The target was a Fis family transcriptional regulator from Burkholderiaceae.

Target sequence: MSRSKNVSTAPLPSASPQFLQRPLDEKTATEMALAHHLTFAACKSWAGTTRLVSELVRMVYLTFYVQCEGYGDTEIAQFANAEAALETCILRAGDDETCRISPVESALVEPILQQADTQLFLAPRQALIEAYQRLDRFLRSSNESPLPQLSM

Starting minibinder, 84 residues: MLTEEQVREAREFFREIAGPYKYHRERIPDEDALSLAKVFADVAYEVIGDNPELWEIFRDVLKEELPEYGEEIAEALRRVKEER

Predicted structure:
């Protein structure tokens, strides 16, 4: 017995469908995009911390989830490369709060940051909401990564 | 207190964040500028804290890179300080 019947056809009724089908307002999208870029710059600098690098990891996963909703065309390998780069940085920091991504690591994150910008301005609110909900469920889970394995 | 290398690195960072602010600021109406500047100000307080030498460097870089936005950034810094 499948639970998928409801997924393909029924709109969500609680907020107006027109509101959920439209992107974030430009002010909100702009503020979120700026915050992503400032976090990225801080992670490249002396001010980088494991907290800030973890925020970049969350951005990578959110961007992946929005692409799963149909918005974006980044290769899965690029998400995996960005994830690995940031995890390596965190492992390198160990117990030290200071965590600075290298130029090679930043280059692997940069394509994801660019797609995140595009999604903030163009993806409908519904896709962003669903992606945040999936991220929240992942963070509460025992899973190590939301990304598909590439060994297939 | 700061070494020459630390001063140079701080200037590089402050230039690095000035670019994204300018890019995004040019794409919104003036009425939304203060809200955007507060996002910028939050990061400045997180990075600089209470270090007077870093604040001086930050102000110098703002004059060089964002002269047209000094008033809104100064107001945002004041407001974020009150909220902290």
């Amino acid at each position: 017995m499948s639970r998928s019947k409801n997924v393909s056809t029924a709109p969500l009724p609680s907020a107006s469908p027109q509101f959920l089908q439209r992107p974030l307002d430009e002010k909100t999208a702009t503020e979120m995009a700026l915050a992503h870029h400032l976090t990225f710059a801080a992670c490249k600098s002396w001010a980088g911390t494991t907290r800030l690098v973890s925020e970049l990891v969350r951005m990578v996963y959110l961007t992946f989830y929005v692409q799963c909703e149909g918005y974006g065309d980044t290769e899965i390998a690029q998400f995996a490369n960005a994830e690995a780069a940031l995890e390596t940085c965190i492992l390198r920091a160990g117990d030290d709060e200071t965590c600075r991504i290298s130029p090679v690591e930043s280059a692997l994150v940069e394509p994801i940051l660019q797609q995140a910008d595009t999604q903030l301005f163009l993806a409908p609110r519904q896709a962003l909401i669903e992606a945040y909900q999936r991220l929240d469920r992942f963070l509460r889970s025992s899973n190590e990564s939301p990304l598909p394995q590439l060994s297939m | 207190m700061l070494t020459e290398e630390q001063v140079r690195e701080a200037r590089e960072f402050f230039r690095e964040i000035a670019g994204p602010y300018k890019y995004h600021r040019e794409r919104i109406p003036d009425e939304d500028a203060l809200s955007l500047a507060k996002v910028f100000a939050d990061v400045a307080y997180e990075v600089i804290g209470d270090n007077p030498e870093l604040w001086e460097i930050f102000r110098d870089v703002l004059k060089e890179e964002l002269p047209e936005y000094g008033e809104e950034i100064a107001e945002a810094l004041r407001r974020v300080k009150e909220e902290r």

The site ran along a target helix, from Lys27 and Glu31 past Leu34 and Leu38 to Lys44, then through a loop bearing Trp46 and on to Arg51. The binder faced it mainly with its first and second helices. Every structure and effect here was computed rather than measured, with outcomes reflecting how a model rated the predicted interface. Each mutant was made from, and compared with, the current lead, initially the starting design.

## Mutant 1: p.Leu36Glu

In brief, the prediction for p.Leu36Glu was far worse. On the binder's second helix, Leu36 had nestled against target Thr30, Glu31 and Leu34. Glutamate kept only Leu34, and binder Phe13 also lost target Trp46. Replacing a hydrophobic side chain with an acid near Glu31 probably cost packing and added repulsion.

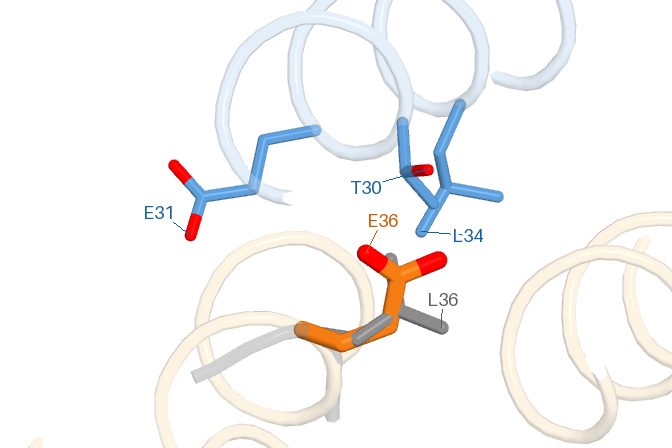
The p.Leu36Glu change, with the old side chain gray, the new one orange, and target Thr30, Glu31 and Leu34 blue. Each close-up shows one of several predicted models, with close polar atoms joined by dashes; a bond that most other predictions lack is treated as absent in the text.

## Mutant 2: p.Tyr21Phe

In the binder's first helix, p.Tyr21Phe was expected to leave affinity intact. Both rings only grazed target Leu34, suggesting that the tyrosine hydroxyl contributed little. The current lead kept Tyr21.

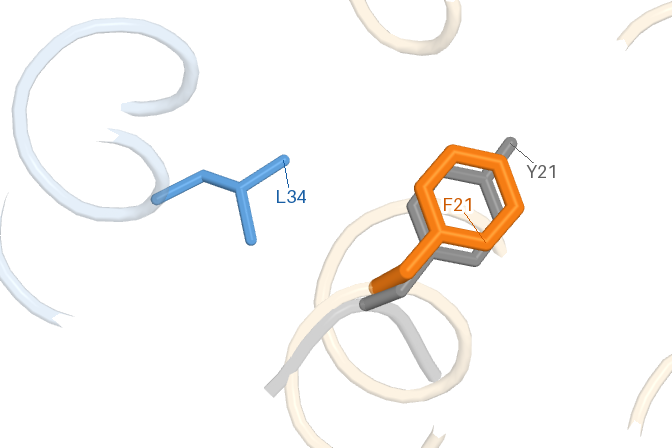
The p.Tyr21Phe change beside target Leu34.

## Mutant 3: p.Val39Ala

The modelled outcome of p.Val39Ala for target engagement was a large loss. From the second helix, valine had pressed against target Glu31, Leu34 and Ala35, whereas alanine scarcely reached Leu34 and Leu38. Binder Ser35 also lost its hydrogen bond to target Lys27. Valine's branched side chain apparently filled space that a lone methyl group could not.

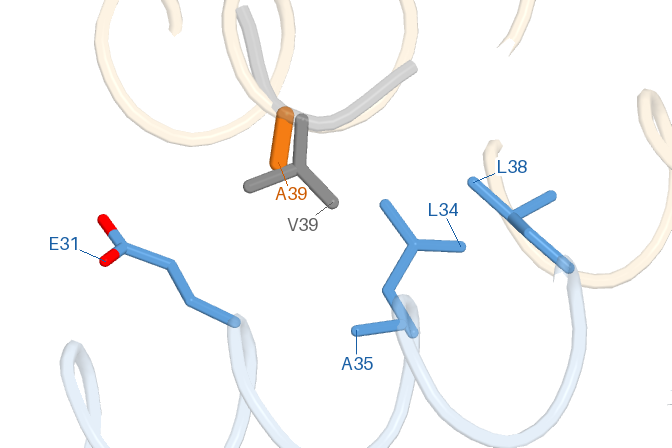
The p.Val39Ala change with target Glu31, Leu34, Ala35 and Leu38.

## Mutant 4: p.Leu36Phe

Summed up in a word, the forecast for p.Leu36Phe was worse. Phenylalanine met target Thr30, Glu31 and Leu34 just as leucine had, so the contacts did not explain the decline. A flat, rigid ring may have fitted this patch less comfortably than a branched chain.

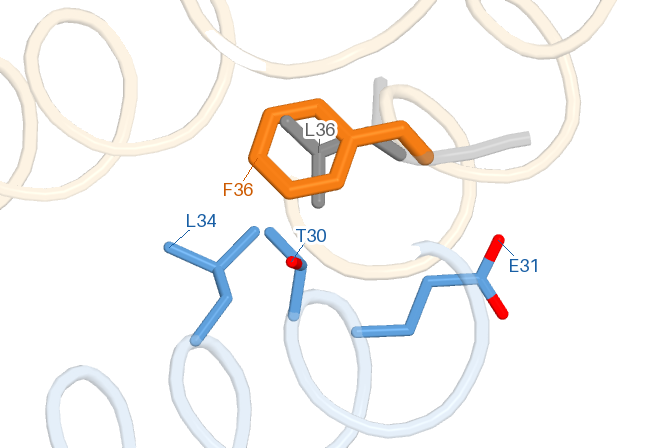
The p.Leu36Phe change with target Thr30, Glu31 and Leu34.

## Mutant 5: p.Leu36Ala

The p.Leu36Ala change was expected to lower affinity sharply. Alanine lost target Thr30 and merely brushed Glu31 and Leu34. Elsewhere, binder Tyr21 settled against target Leu34, while binder Phe13 parted from target Trp46. Alongside the glutamate and phenylalanine results, this suggested that position 36 needed leucine's size and shape as well as its hydrophobicity. The starting design remained the current lead.

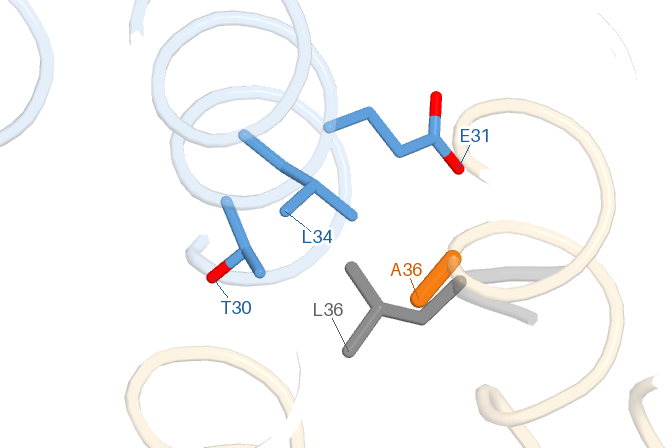
The p.Leu36Ala change with target Thr30, Glu31 and Leu34.

## Mutant 6: p.Val43Phe

For engagement of the target, the predicted outcome of p.Val43Phe was an improvement. Valine on the second helix had rested on target Leu38, and phenylalanine kept that contact while extending to Ala42. Binder Phe13 gained target Ala47, although binder Glu9 lost its salt bridge to target Arg100. The larger side chain plausibly covered nonpolar surface beyond valine's reach. This mutant became the current lead.

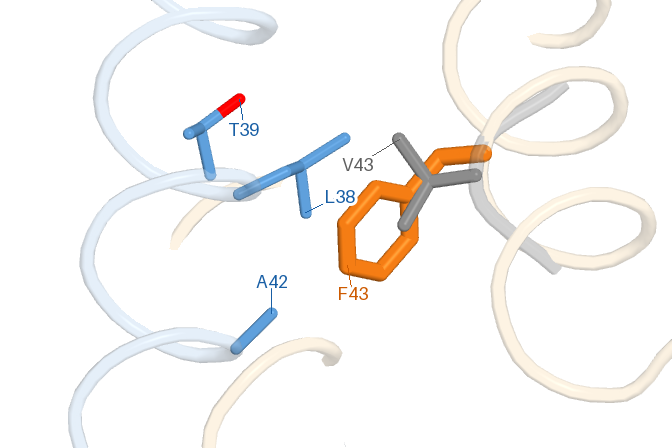
The p.Val43Phe change, with the old binder laid onto the new pose, beside target Leu38, Thr39 and Ala42.

## Mutant 7: p.Glu12Ala

The one-word computed verdict on p.Glu12Ala was neutral. Neither residue at this first-helix position made lasting contact with the target, so removing the charge presumably took nothing from the interface. Glu12 stayed.

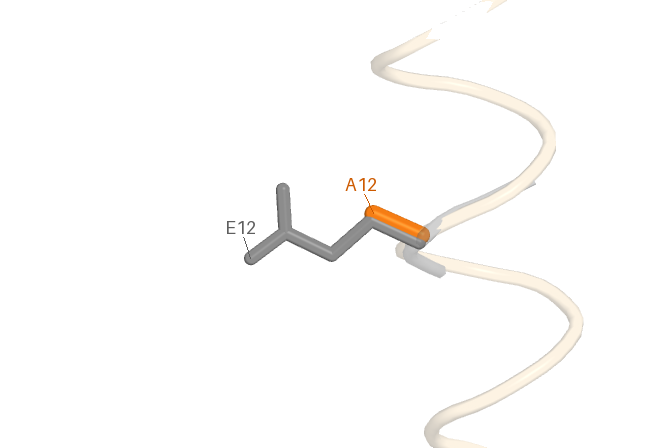
The p.Glu12Ala change, with no target residue close enough to be drawn.

## Mutant 8: p.Phe14Tyr

Affinity was expected to remain about the same with p.Phe14Tyr. Either ring, projecting from the first helix, only skimmed target Trp46, and the added hydroxyl found no evident partner. Contacts from binder Phe13 to target Trp46 and binder Val47 to target Ala47 disappeared without apparent cost. The change was not kept.

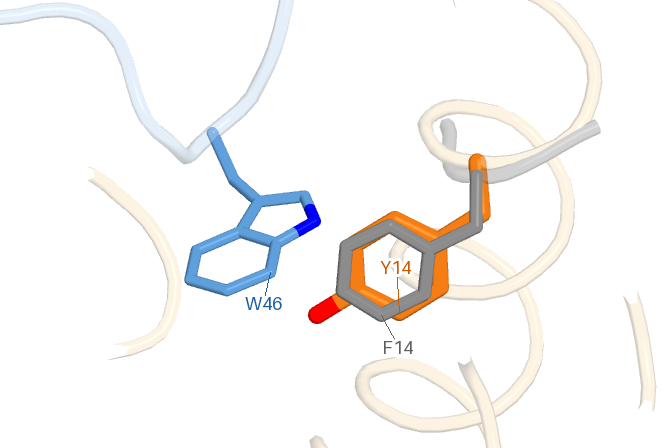
The p.Phe14Tyr change beside target Trp46.

## Mutant 9: p.Pro20Leu

The computed result of p.Pro20Leu was better engagement of the target. Proline in the first helix had touched target His37, while leucine reached both His37 and Leu38. Binder Phe14 also closed against target Trp46, and binder His24 gained target His37. Longer hydrophobic reach may have helped, as may removing proline, which cannot donate a helical backbone hydrogen bond. The current lead now carried Leu20 and Phe43.

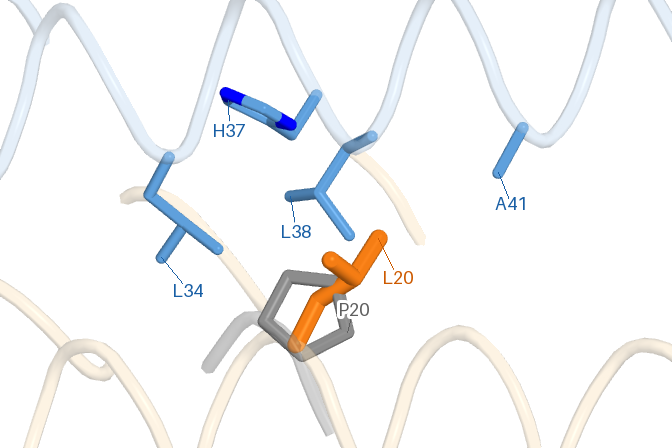
The p.Pro20Leu change with target Leu34, His37, Leu38 and Ala41.

## Mutant 10: p.Glu16Lys

In a word, p.Glu16Lys was predicted to be neutral. Glutamate on the first helix had leaned on target Ala41 and formed a salt bridge with Lys44. Lysine gave up both and put a positive charge near Lys44, so the contacts alone would have suggested a loss. Surface salt bridges often contribute little because water competes for the charges, which may have applied here. Glu16 was retained.

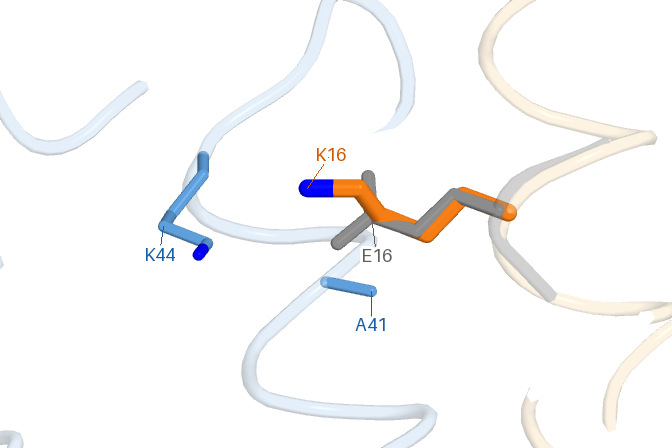
The p.Glu16Lys change with target Ala41 and Lys44.

## Mutant 11: p.Leu20Trp

Introducing p.Leu20Trp was expected to preserve affinity. Tryptophan held on to target His37 but not Leu38. Target Trp46 also lost its backbone hydrogen bond with binder Glu9 and its packing with binder Phe14. That tryptophan still matched leucine hinted that the earlier gain owed more to replacing proline than to reaching Leu38. The current lead kept Leu20.

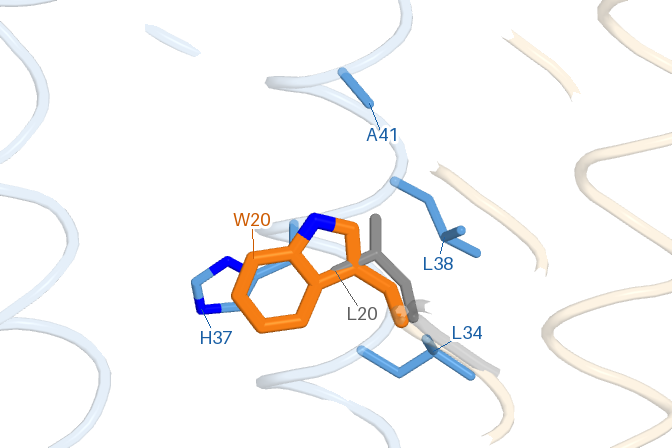
The p.Leu20Trp change with target Leu34, His37, Leu38 and Ala41.

## Mutant 12: p.Asp42Thr

The modelled outcome of p.Asp42Thr for binding was no real change. Although this second-helix position adjoined binder Phe43, neither aspartate nor threonine engaged the target consistently. Consecutive helical residues point about a hundred degrees apart, so neighbours can play very different roles. Asp42 stayed.

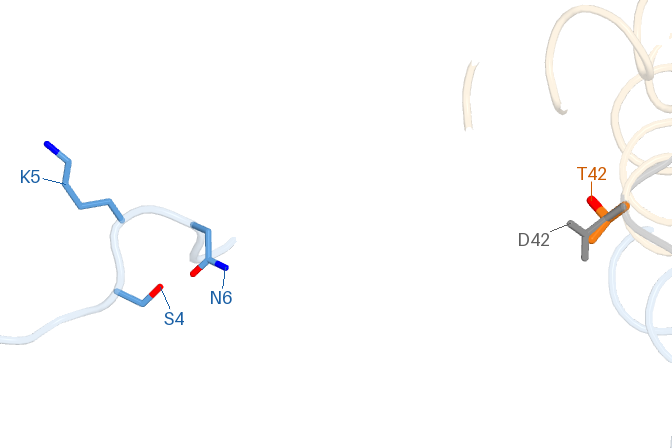
The p.Asp42Thr change with target Ser4, Lys5 and Asn6.

## Mutant 13: p.His24Phe

Neutral best summed up the prediction for p.His24Phe. From the first helix, both rings lay against target Thr30, Ala33, Leu34 and His37, though binder Phe14 lost its packing with target Trp46. Position 24 seemed to supply a ring surface, with no need for histidine's polar nitrogens. The change was not adopted.

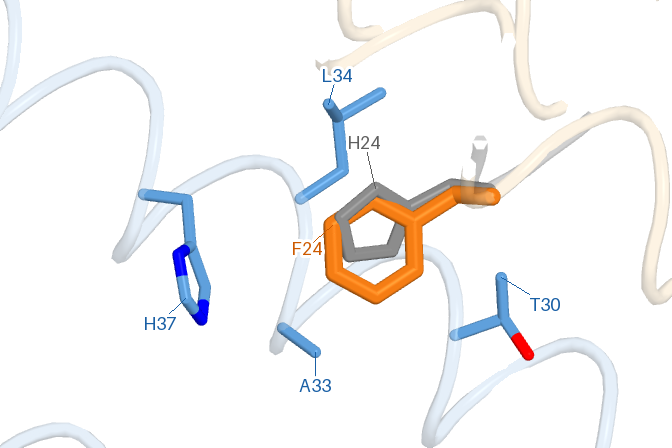
The p.His24Phe change with target Thr30, Ala33, Leu34 and His37.

## Mutant 14: p.Phe13Val

On the binder's first helix, p.Phe13Val was expected to leave affinity much as it was. Phenylalanine had spanned target Ala41, Ala42, Ser45, Trp46 and Ala47, while valine retained only Ser45 and Trp46. The contacts did not explain this tolerance, a reminder that a well-connected residue is not always essential. Phe13 remained in the current lead.

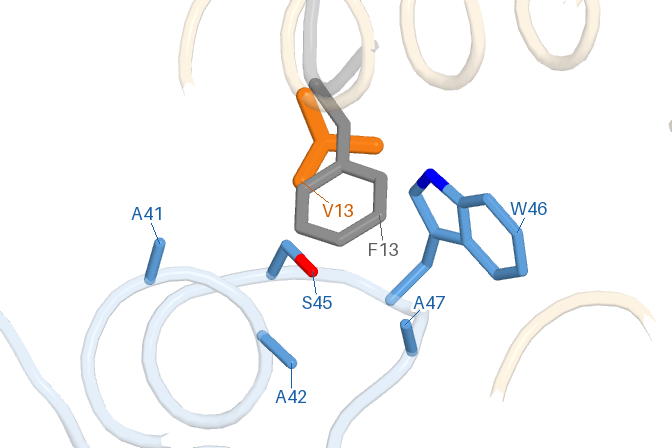
The p.Phe13Val change with target Ala41, Ala42, Ser45, Trp46 and Ala47.

## Mutant 15: p.Asp42Ser

Predicted engagement of the target was essentially unchanged by p.Asp42Ser. Like aspartate and threonine, serine made no persistent target contact, supporting the view that binder position 42 lay outside the working interface. The current lead stood.

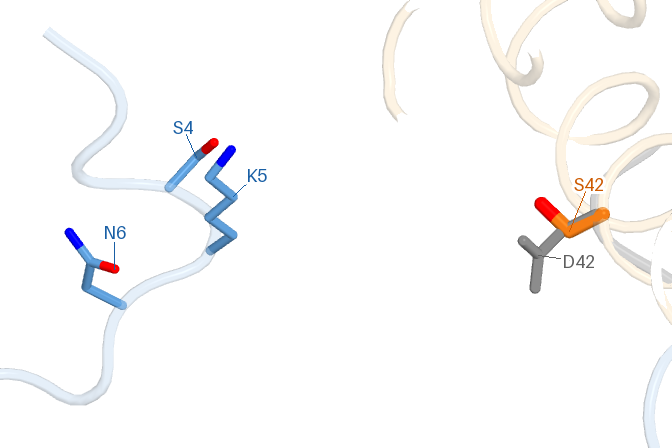
The p.Asp42Ser change with target Ser4, Lys5 and Asn6.

## Mutant 16: p.Val47Phe

Reduced to one word, the computed effect of p.Val47Phe was neutral. Valine on the second helix had contacted target Ala47, and phenylalanine added Leu38 and Ala42. However, binder Phe43 traded target Ala42 for Ala35 and Thr39, and binder Val39 lost target Ala35. The new ring seemed mostly to redistribute surface already covered, and it was not carried forward.

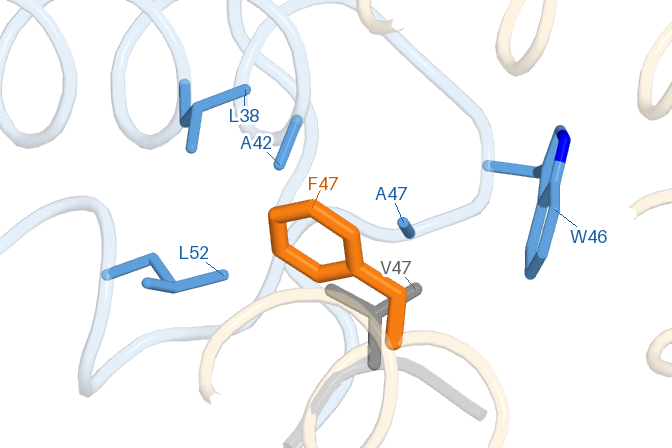
The p.Val47Phe change with target Leu38, Ala42, Trp46, Ala47 and Leu52.

## The resulting design

The best design combined p.Pro20Leu/p.Val43Phe. It was predicted to be far better than the starting binder, and its interface was modelled with confidence.

Final sequence: MLTEEQVREAREFFREIAGLYKYHRERIPDEDALSLAKVFADFAYEVIGDNPELWEIFRDVLKEELPEYGEEIAEALRRVKEER

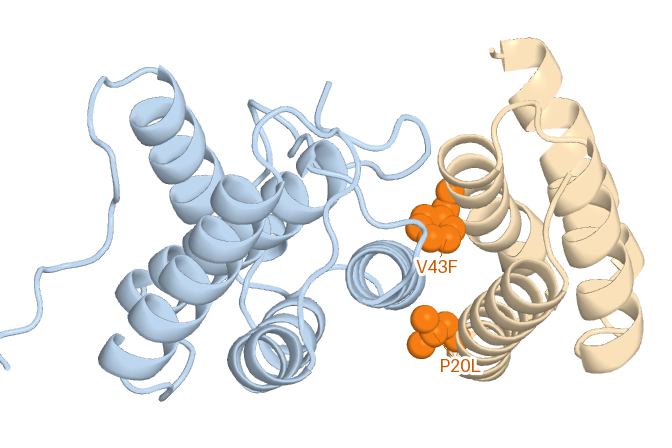
The whole final complex, with the target pale blue, the binder pale orange, and the p.Pro20Leu/p.Val43Phe side chains as orange spheres.

The predictions favored a closely fitted hydrophobic ridge on the binder's second helix: leucine at 36 against target Thr30, Glu31 and Leu34, valine at 39 against Glu31, Leu34 and Ala35, and a larger phenylalanine at 43 across Leu38 and Ala42. On the first helix, they favored leucine or tryptophan over proline at 20, opposite target His37.

Other binder positions were more forgiving. The substitutions tried at 13, 14, 16, 24 and 47 made little predicted difference despite lying in the interface, as did those at the peripheral positions 12, 21 and 42. What the predictions argued against was shrinking binder Leu36 or Val39 to alanine, or placing an acid or an aromatic ring at position 36.